The starting design was a 91-residue helical minibinder modelled against a bacterial cupin domain-containing protein. All structures and binding effects described here were computed and would need experiments to confirm them.

Target sequence: MIEEHKGLNAEKIIKLLGLEPLSFEGGYFRRTYLSPEKIGSSQHLCSAIFYLITPESHSRIHKLPSDEIYHFYLGDPVELLLLKNDKKAEIIRLGPDLLSGFVLQSTVAAGVWQGSRLIGHGRFALLGTTMAPAFSGQDFQRPPGLDYLLSNYPGDYHEIISDLY

Starting binder sequence: GELEEFARQLDHIRQDYLMIANYFKEIAAAGRATAKFKGEVLEILELVEGRLLELMEELEEYAGDPDFDEVYAEAEALLEETRAVMAEVRQ

Predicted starting complex, target first:
């Protein structure tokens, strides 16, 4: 766990970076890049955001049709739940302590159910994500229901699945 | 500047709207929209509505500037869309 970042807290980060609520998914974000170039008729090539997780929020389980690269910037560690197409589950730990096996960057493949939250008593985590093709809210998918996830994924993950639903 | 920030705020609200509106339409089309589900959808849509109204109030300070008026008109259109979906949810 990283020590204090010189008086930073979630409220200050929200103000400094102009972050706004992502009400349905959870957390706070700001789109920092949307490529002007398009693929096909309507998709932008790439988008990037700042994404902030707070103790009062988490990223609810969802899937997207494009790969999403997570970048850990600062704050406390995050657990990223992946519920994969082969009914296997995995938890990726994003954070600064490389010696403890945390990673600074991870890719969530298109079509994988994902959700994330602060580990333990974290104060905040500032992440970035990059998507190619770009994120569009119309592509955001929720699972059919909690029972769908619980019946398709291992019992060892049912508590975190329920918490991030 | 101020214009770019207002446009970005509107874009952020639009993404939130798209996420919940499409989810509602998918579940409703499947015949699975329970009263509890509709209540949850409406709660989020009310947050979207509130953010749009607040943004539009701030934009009124710049009324008469064509660029700011355009952002205001886009926010008004999204507000109308949001309210239409809210009415559909209430059915």
């Amino acid at each position: 766990m990283i020590e204090e970042h010189k008086g930073l807290n979630a409220e200050k980060i929200i103000k400094l970076l102009g972050l706004e609520p992502l009400s349905f998914e959870g957390g706070y974000f700001r789109r920092t890049y949307l490529s002007p170039e398009k693929i096909g008729s309507s998709q932008h090539l790439c988008s990037a955001i700042f994404y902030l997780i707070t103790p009062e929020s988490h990223s609810r389980i969802h899937k997207l049709p494009s790969d999403e690269i997570y970048h850990f910037y600062l704050g406390d560690p995050v657990e990223l739940l992946l519920l994969k197409n082969d009914k296997k589950a995995e938890i990726i730990r994003l954070g600064p302590d490389l010696l403890s096996g945390f990673v600074l960057q991870s890719t969530v493949a298109a079509g994988v159910w994902q959700g994330s939250r602060l580990i333990g008593h974290g104060r905040f985590a500032l992440l970035g994500t990059t998507m190619a093709p770009a994120f569009s809210g119309q592509d955001f998918q929720r699972p059919p229901g909690l029972d769908y996830l619980l019946s398709n994924y291992p019992g060892d993950y049912h508590e975190i699945i329920s918490d991030l639903y | 500047g101020e214009l770019e920030e207002f446009a970005r705020q509107l874009d952020h609200i639009r993404q939130d709207y798209l996420m919940i509106a499409n989810y509602f339409k998918e579940i409703a089309a499947a015949g699975r929209a329970t009263a509890k589900f509709k209540g949850e959808v409406l709660e989020i849509l009310e947050l979207v509505e509130g953010r749009l109204l607040e943004l539009m109030e701030e934009l009124e300070e710049y009324a008469g500037d064509p660029d700011f008026d355009e952002v205001y008109a886009e926010a008004e259109a999204l507000l109308e869309e949001t309210r239409a979906v809210m009415a559909e949810v209430r059915q």

The binder laid its first helix across strands and loops of the target. At one end, binder Glu5 and Asp11 formed salt bridges with target Arg30 and Arg31. Further along, binder Gln15 and Asp16 hydrogen-bonded to target loops, while Met19, Ile20 and Tyr23 gathered around the target's Phe24. The binder's second helix contributed Ile44, also against Phe24, and Arg51, which bonded to the backbone of target Pro21.

The first trial combined E5Y, Q9M and Y23V, and in the prediction these severely compromised binding. No reliable pose emerged. All lay in the first helix, where Glu5 had paired with target Arg30, Gln9 had touched Glu20, and Tyr23 had rested against Phe24 and Arg142. Losing either the charge or the broad aromatic ring could have mattered, but their effects could not be separated.

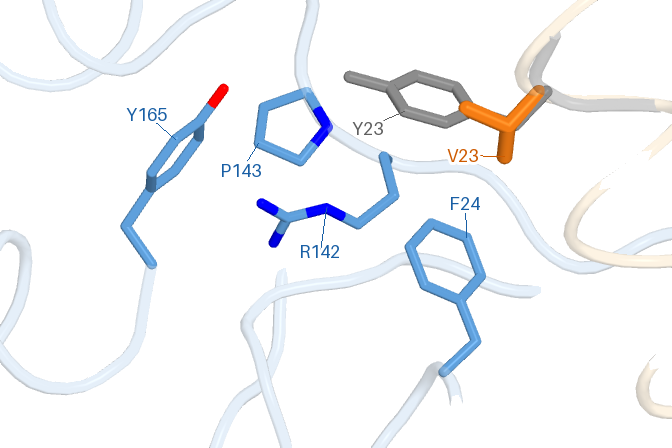
Y23V overlaid on the earlier pose near target Phe24 and Arg142, with the old side chain gray, the new one orange and target residues blue. Throughout, dashed lines are the polar contacts of just the one model drawn; some don't hold up in repeat predictions, and the text doesn't count them.

The second trial introduced M19W, I20Y and R32W. Against the target, this variant was predicted to perform far worse than the starting design, and its placement was uncertain. Binder Met19 had nestled among target Leu22, Phe24, Glu25, Gly137 and Phe140, with Ile20 beside Phe24, while Arg32 in the binder's loop had bonded to the backbone of Pro144. Large rings may have crowded the site, and tryptophan could hardly reproduce arginine's flexible reach.

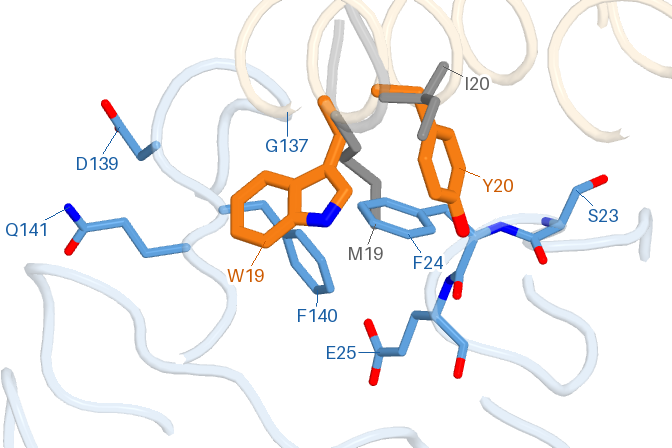
M19W and I20Y overlaid on the earlier pose near target Phe24, Gly137 and Phe140.

For D16Y, M19K and R51L, the third trial computed much weaker binding, again without a dependable pose. Binder Asp16 had hydrogen-bonded to both the side chain and backbone of target Ser23. The substitutions removed that carboxylate, put a charge in Met19's largely nonpolar surroundings, and left position 51 unable to bond to Pro21 through its side chain. Any of these might have been responsible.

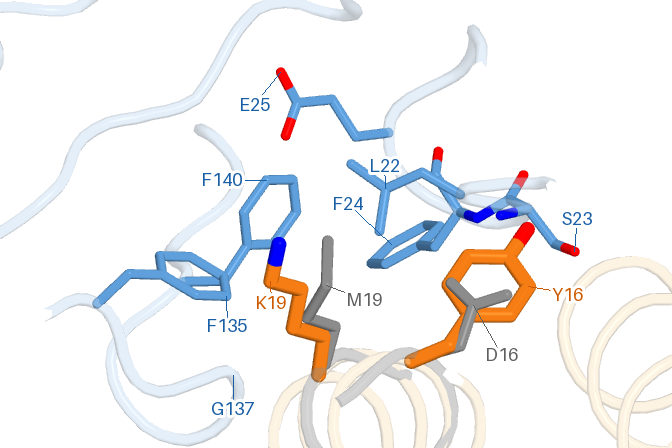
D16Y and M19K overlaid on the earlier pose near target Leu22, Ser23 and Phe24.

The Q15E, D16K and R51I variant of the fourth trial was predicted to be a far weaker binder than the starting design, and could not be placed with confidence. Binder Gln15 had lain against target Phe135 and bonded to the backbone of Gly137. Glutamate keeps glutamine's shape but cannot donate a hydrogen bond. With the charge at position 16 reversed and Arg51 also gone, no single cause could be assigned.

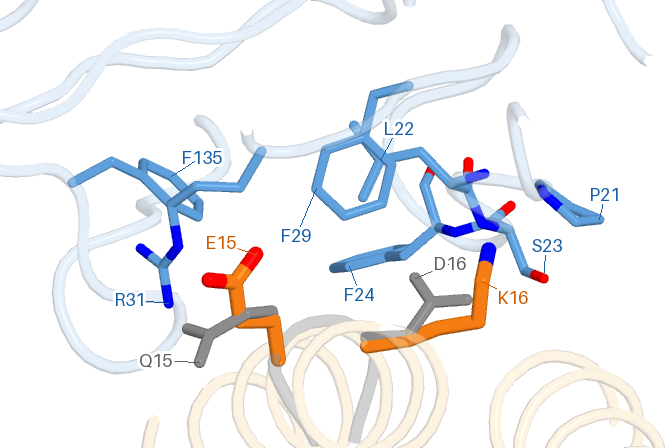
Q15E and D16K overlaid on the earlier pose near target Ser23, Phe29 and Phe135.

In the fifth trial, H12F appeared in the model to compromise binding. Binder His12, in the first helix, had touched target Phe29 and Arg30 and bonded to the backbone of Arg31. Phenylalanine lost that bond and lay against Glu20, Pro21, Leu22 and Phe29. Nearby, binder Gln15 parted from Phe135, and Met19 from Phe24 and Glu25, suggesting that the larger ring displaced the helix.

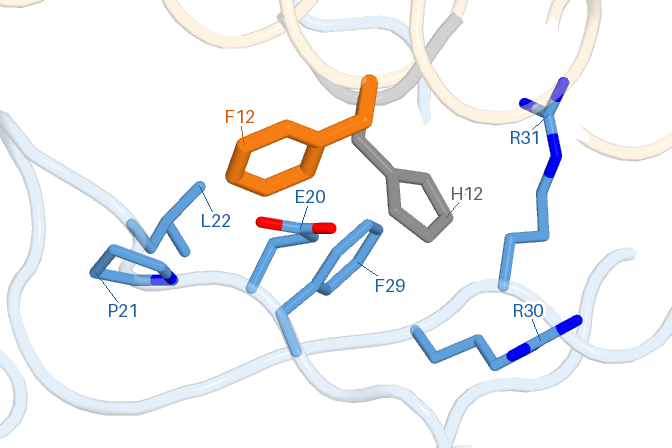
H12F among target Glu20, Pro21, Leu22, Phe29, Arg30 and Arg31.

With I20W alone, the sixth trial's variant was predicted to perform far worse than the starting design, with no trustworthy pose. Binder Ile20 had sat directly against target Phe24. Tryptophan is also hydrophobic, so its much greater bulk was the likely difficulty.

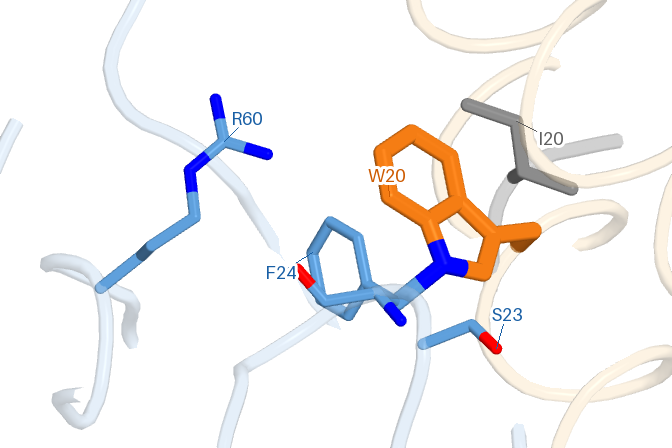
I20W near target Ser23, Phe24 and Arg60.

For Q9R, the seventh trial computed essentially unaltered binding, and the substitution was not kept. Binder Gln9 had rested on target Glu20, whereas arginine only grazed it. Opposite charges were available, but no salt bridge formed.

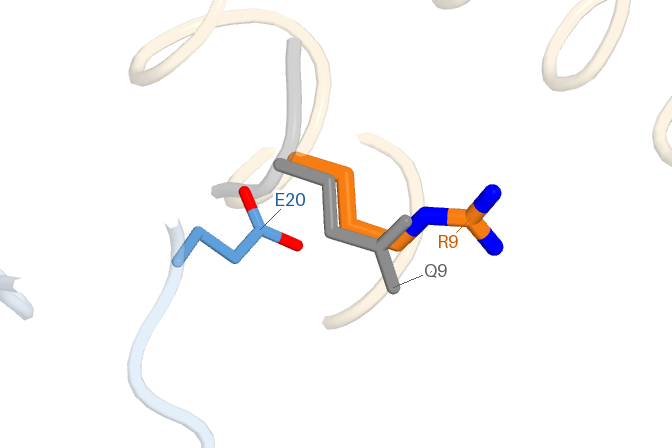
Q9R beside target Glu20.

The L47W variant of the eighth trial was a weaker predicted binder than the starting design, which remained the best design so far. Leu47, in the binder's second helix, had only brushed target Ser23, while tryptophan reached Pro21. Rings often stack well on proline, so this contact did not explain the decline.

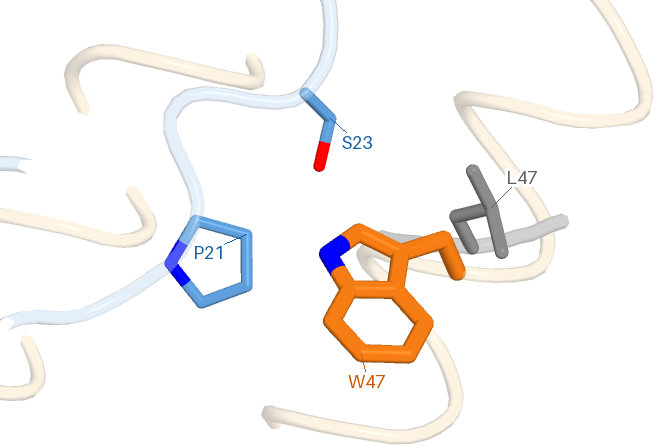
L47W near target Pro21 and Ser23.

In the ninth trial, H12A appeared in the model to boost binding, and the variant became the best design so far. Alanine gave up histidine's bond to target Arg31 but fitted against Glu20 and Phe29. Binder Gln15 now reached Phe29 too, although Met19 left Glu25. Since both phenylalanine and alanine lost the hydrogen bond, their opposite outcomes pointed to size: a small, helix-favoring side chain probably let the helix settle more comfortably on the target.

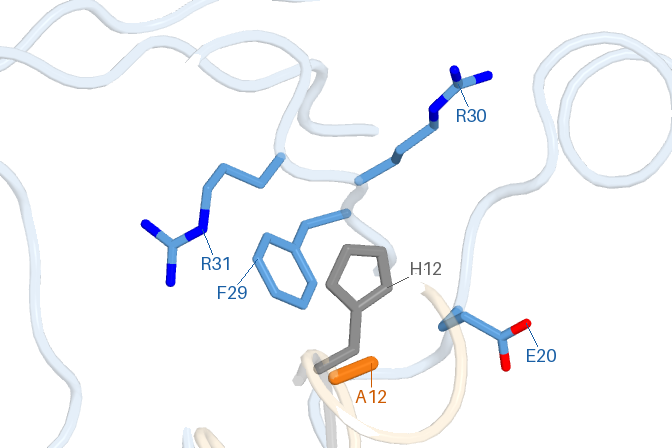
H12A near target Glu20, Phe29, Arg30 and Arg31.

The tenth trial added Q9K to the Ala12 design, and the variant was predicted to perform on par with it. Binder Gln9 made only glancing contact with target Glu20 in this background, and lysine lay more fully against it. As with arginine, no salt bridge resulted, perhaps because water competed for the charges. Gln9 stayed.

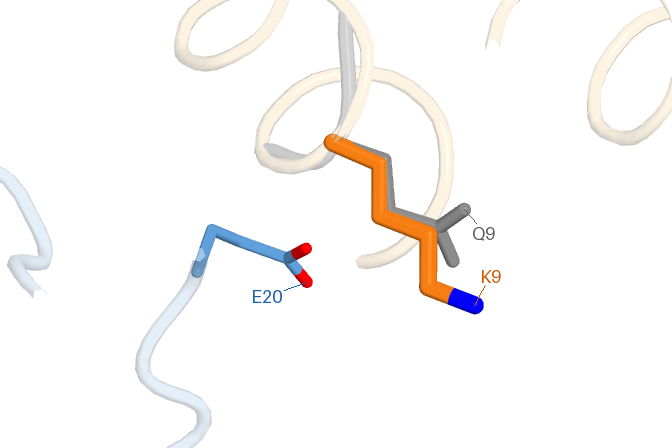
Q9K beside target Glu20.

For M19P, the eleventh trial computed far weaker binding and no credible pose. Binder Met19 had been lodged among target Leu22, Phe24, Phe135, Gly137 and Phe140. Proline is too short to fill such a space and lacks the backbone amide hydrogen that a helix needs, so it probably damaged both the contact and the helix carrying it.

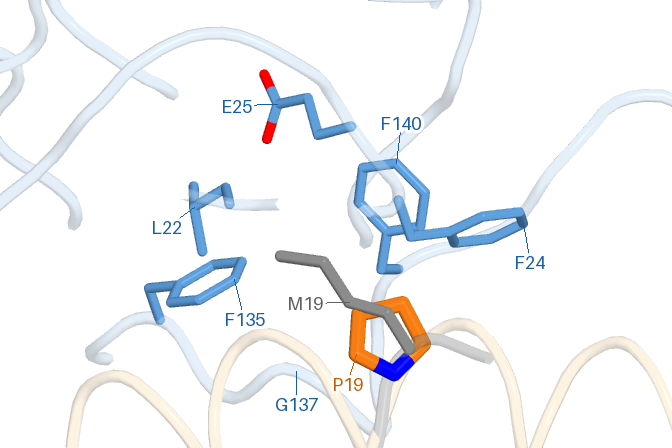
M19P overlaid on the earlier pose near target Leu22, Phe24, Phe135 and Phe140.

The L18N variant of the twelfth trial was expected to be a much weaker binder than the best design so far, and its position was unresolved. Leu18, in the binder's first helix, had covered target Gly137 and Gln138. Glycine leaves backbone exposed for a nonpolar side chain to lie on. Asparagine, being polar and a poorer helix former, was presumably ill suited to that role.

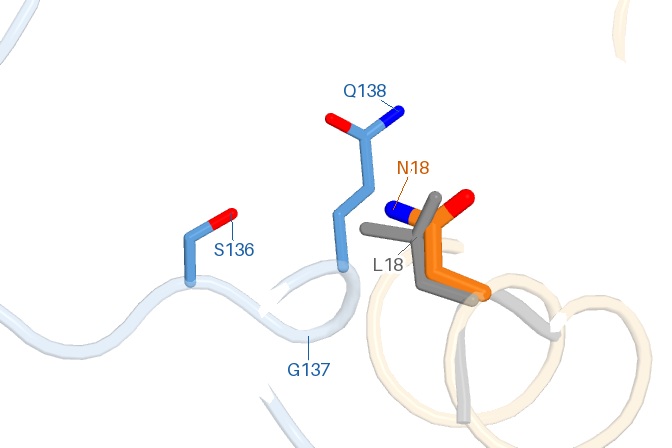
L18N near target Ser136, Gly137 and Gln138.

In the thirteenth trial, I13A, R14Y and I44F together appeared in the model to boost binding, and all were carried forward with Ala12. Binder positions 13 and 14 made no lasting target contact before or after. At position 44, phenylalanine kept isoleucine's contact with target Phe24 and extended to Ser23. Elsewhere, binder Glu26 gained a hydrogen bond to Gln141 and Gln9 settled on Glu20, while Gln15 left Phe29, Met19 left Phe135 and Arg51 lost a salt bridge to Glu20. Aromatic packing was a plausible benefit, but I44F was never tested alone.

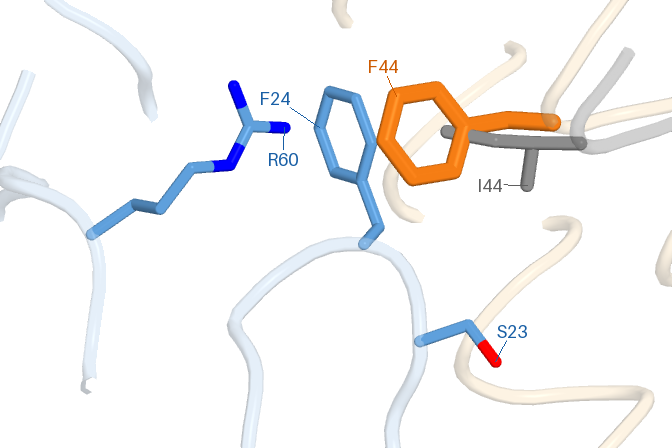
I44F near target Ser23, Phe24 and Arg60.

With N22D, the fourteenth trial's variant was predicted to perform far worse than the best design so far, and it adopted a different pose. Asn22, in the binder's first helix, had only skimmed target Gln138 and Phe140, and aspartate held no consistent contact. Such light contacts explained little, though the new negative charge may have been unwelcome beside this loop.

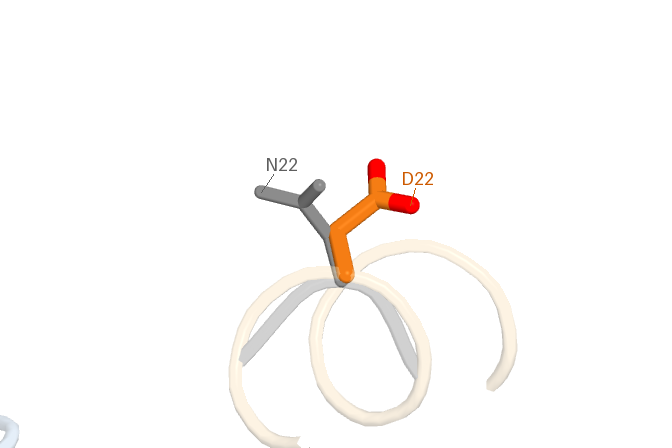
N22D with the earlier binder overlaid, and no target residue close enough to draw.

For D16I, I20V and A35P, the fifteenth trial computed weaker binding. Binder Ile16 still touched target Leu22 and Ser23 but lost aspartate's hydrogen bonds to Ser23 and the Phe24 backbone. Val20 stayed against Phe24, and position 35, in the second helix, remained away from the target. Salt bridges appeared from binder Glu5 to Arg30 and from Arg8 and Arg51 to Glu20, while Glu26 and Arg51 lost their bonds to Gln141 and Pro21. The missing hydrogen bonds offered a likely explanation, though the shorter valine or the proline could have contributed.

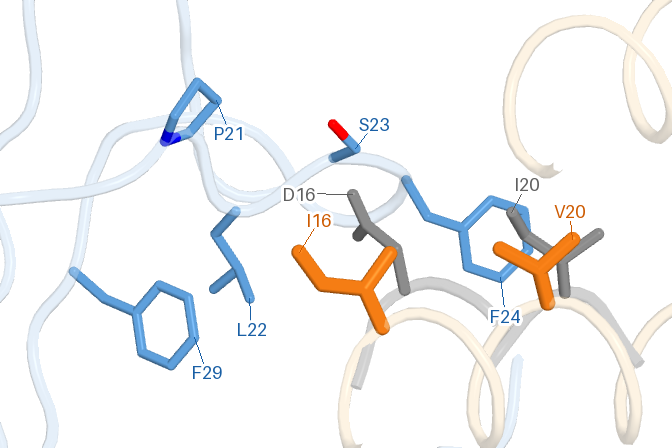
D16I and I20V near target Leu22, Ser23 and Phe24.

The best design overall thus came from the thirteenth trial and carried H12A, I13A, R14Y and I44F. It had a confidently modelled interface and was predicted to bind far better than the starting design.

Final binder sequence: GELEEFARQLDAAYQDYLMIANYFKEIAAAGRATAKFKGEVLEFLELVEGRLLELMEELEEYAGDPDFDEVYAEAEALLEETRAVMAEVRQ

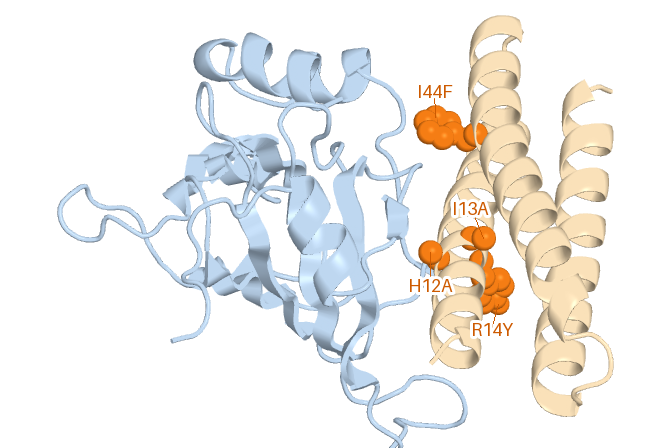
The final complex, with the target pale blue, the binder pale orange and the substituted side chains as orange spheres.

For this target, the predictions favored an unbroken helix with a small residue at binder position 12, facing target Glu20 and Phe29. They favored nonpolar side chains of moderate size at 18, 19 and 20, covering Gly137 and the patch formed by Leu22, Phe24 and Phe140. The preferred design also set aromatic Tyr23 and Phe44 against Phe24 and kept polar partners for the target: Asp11 for Arg31, Gln15 for Gly137, Asp16 for the Ser23 loop and Arg51 for Pro21. These last features were supported only by their contacts or by combined substitutions. Positive charge at binder position 9 offered no predicted gain, and the models disfavored large rings at 12, 20 and 47, asparagine at 18, proline at 19 and aspartate at 22.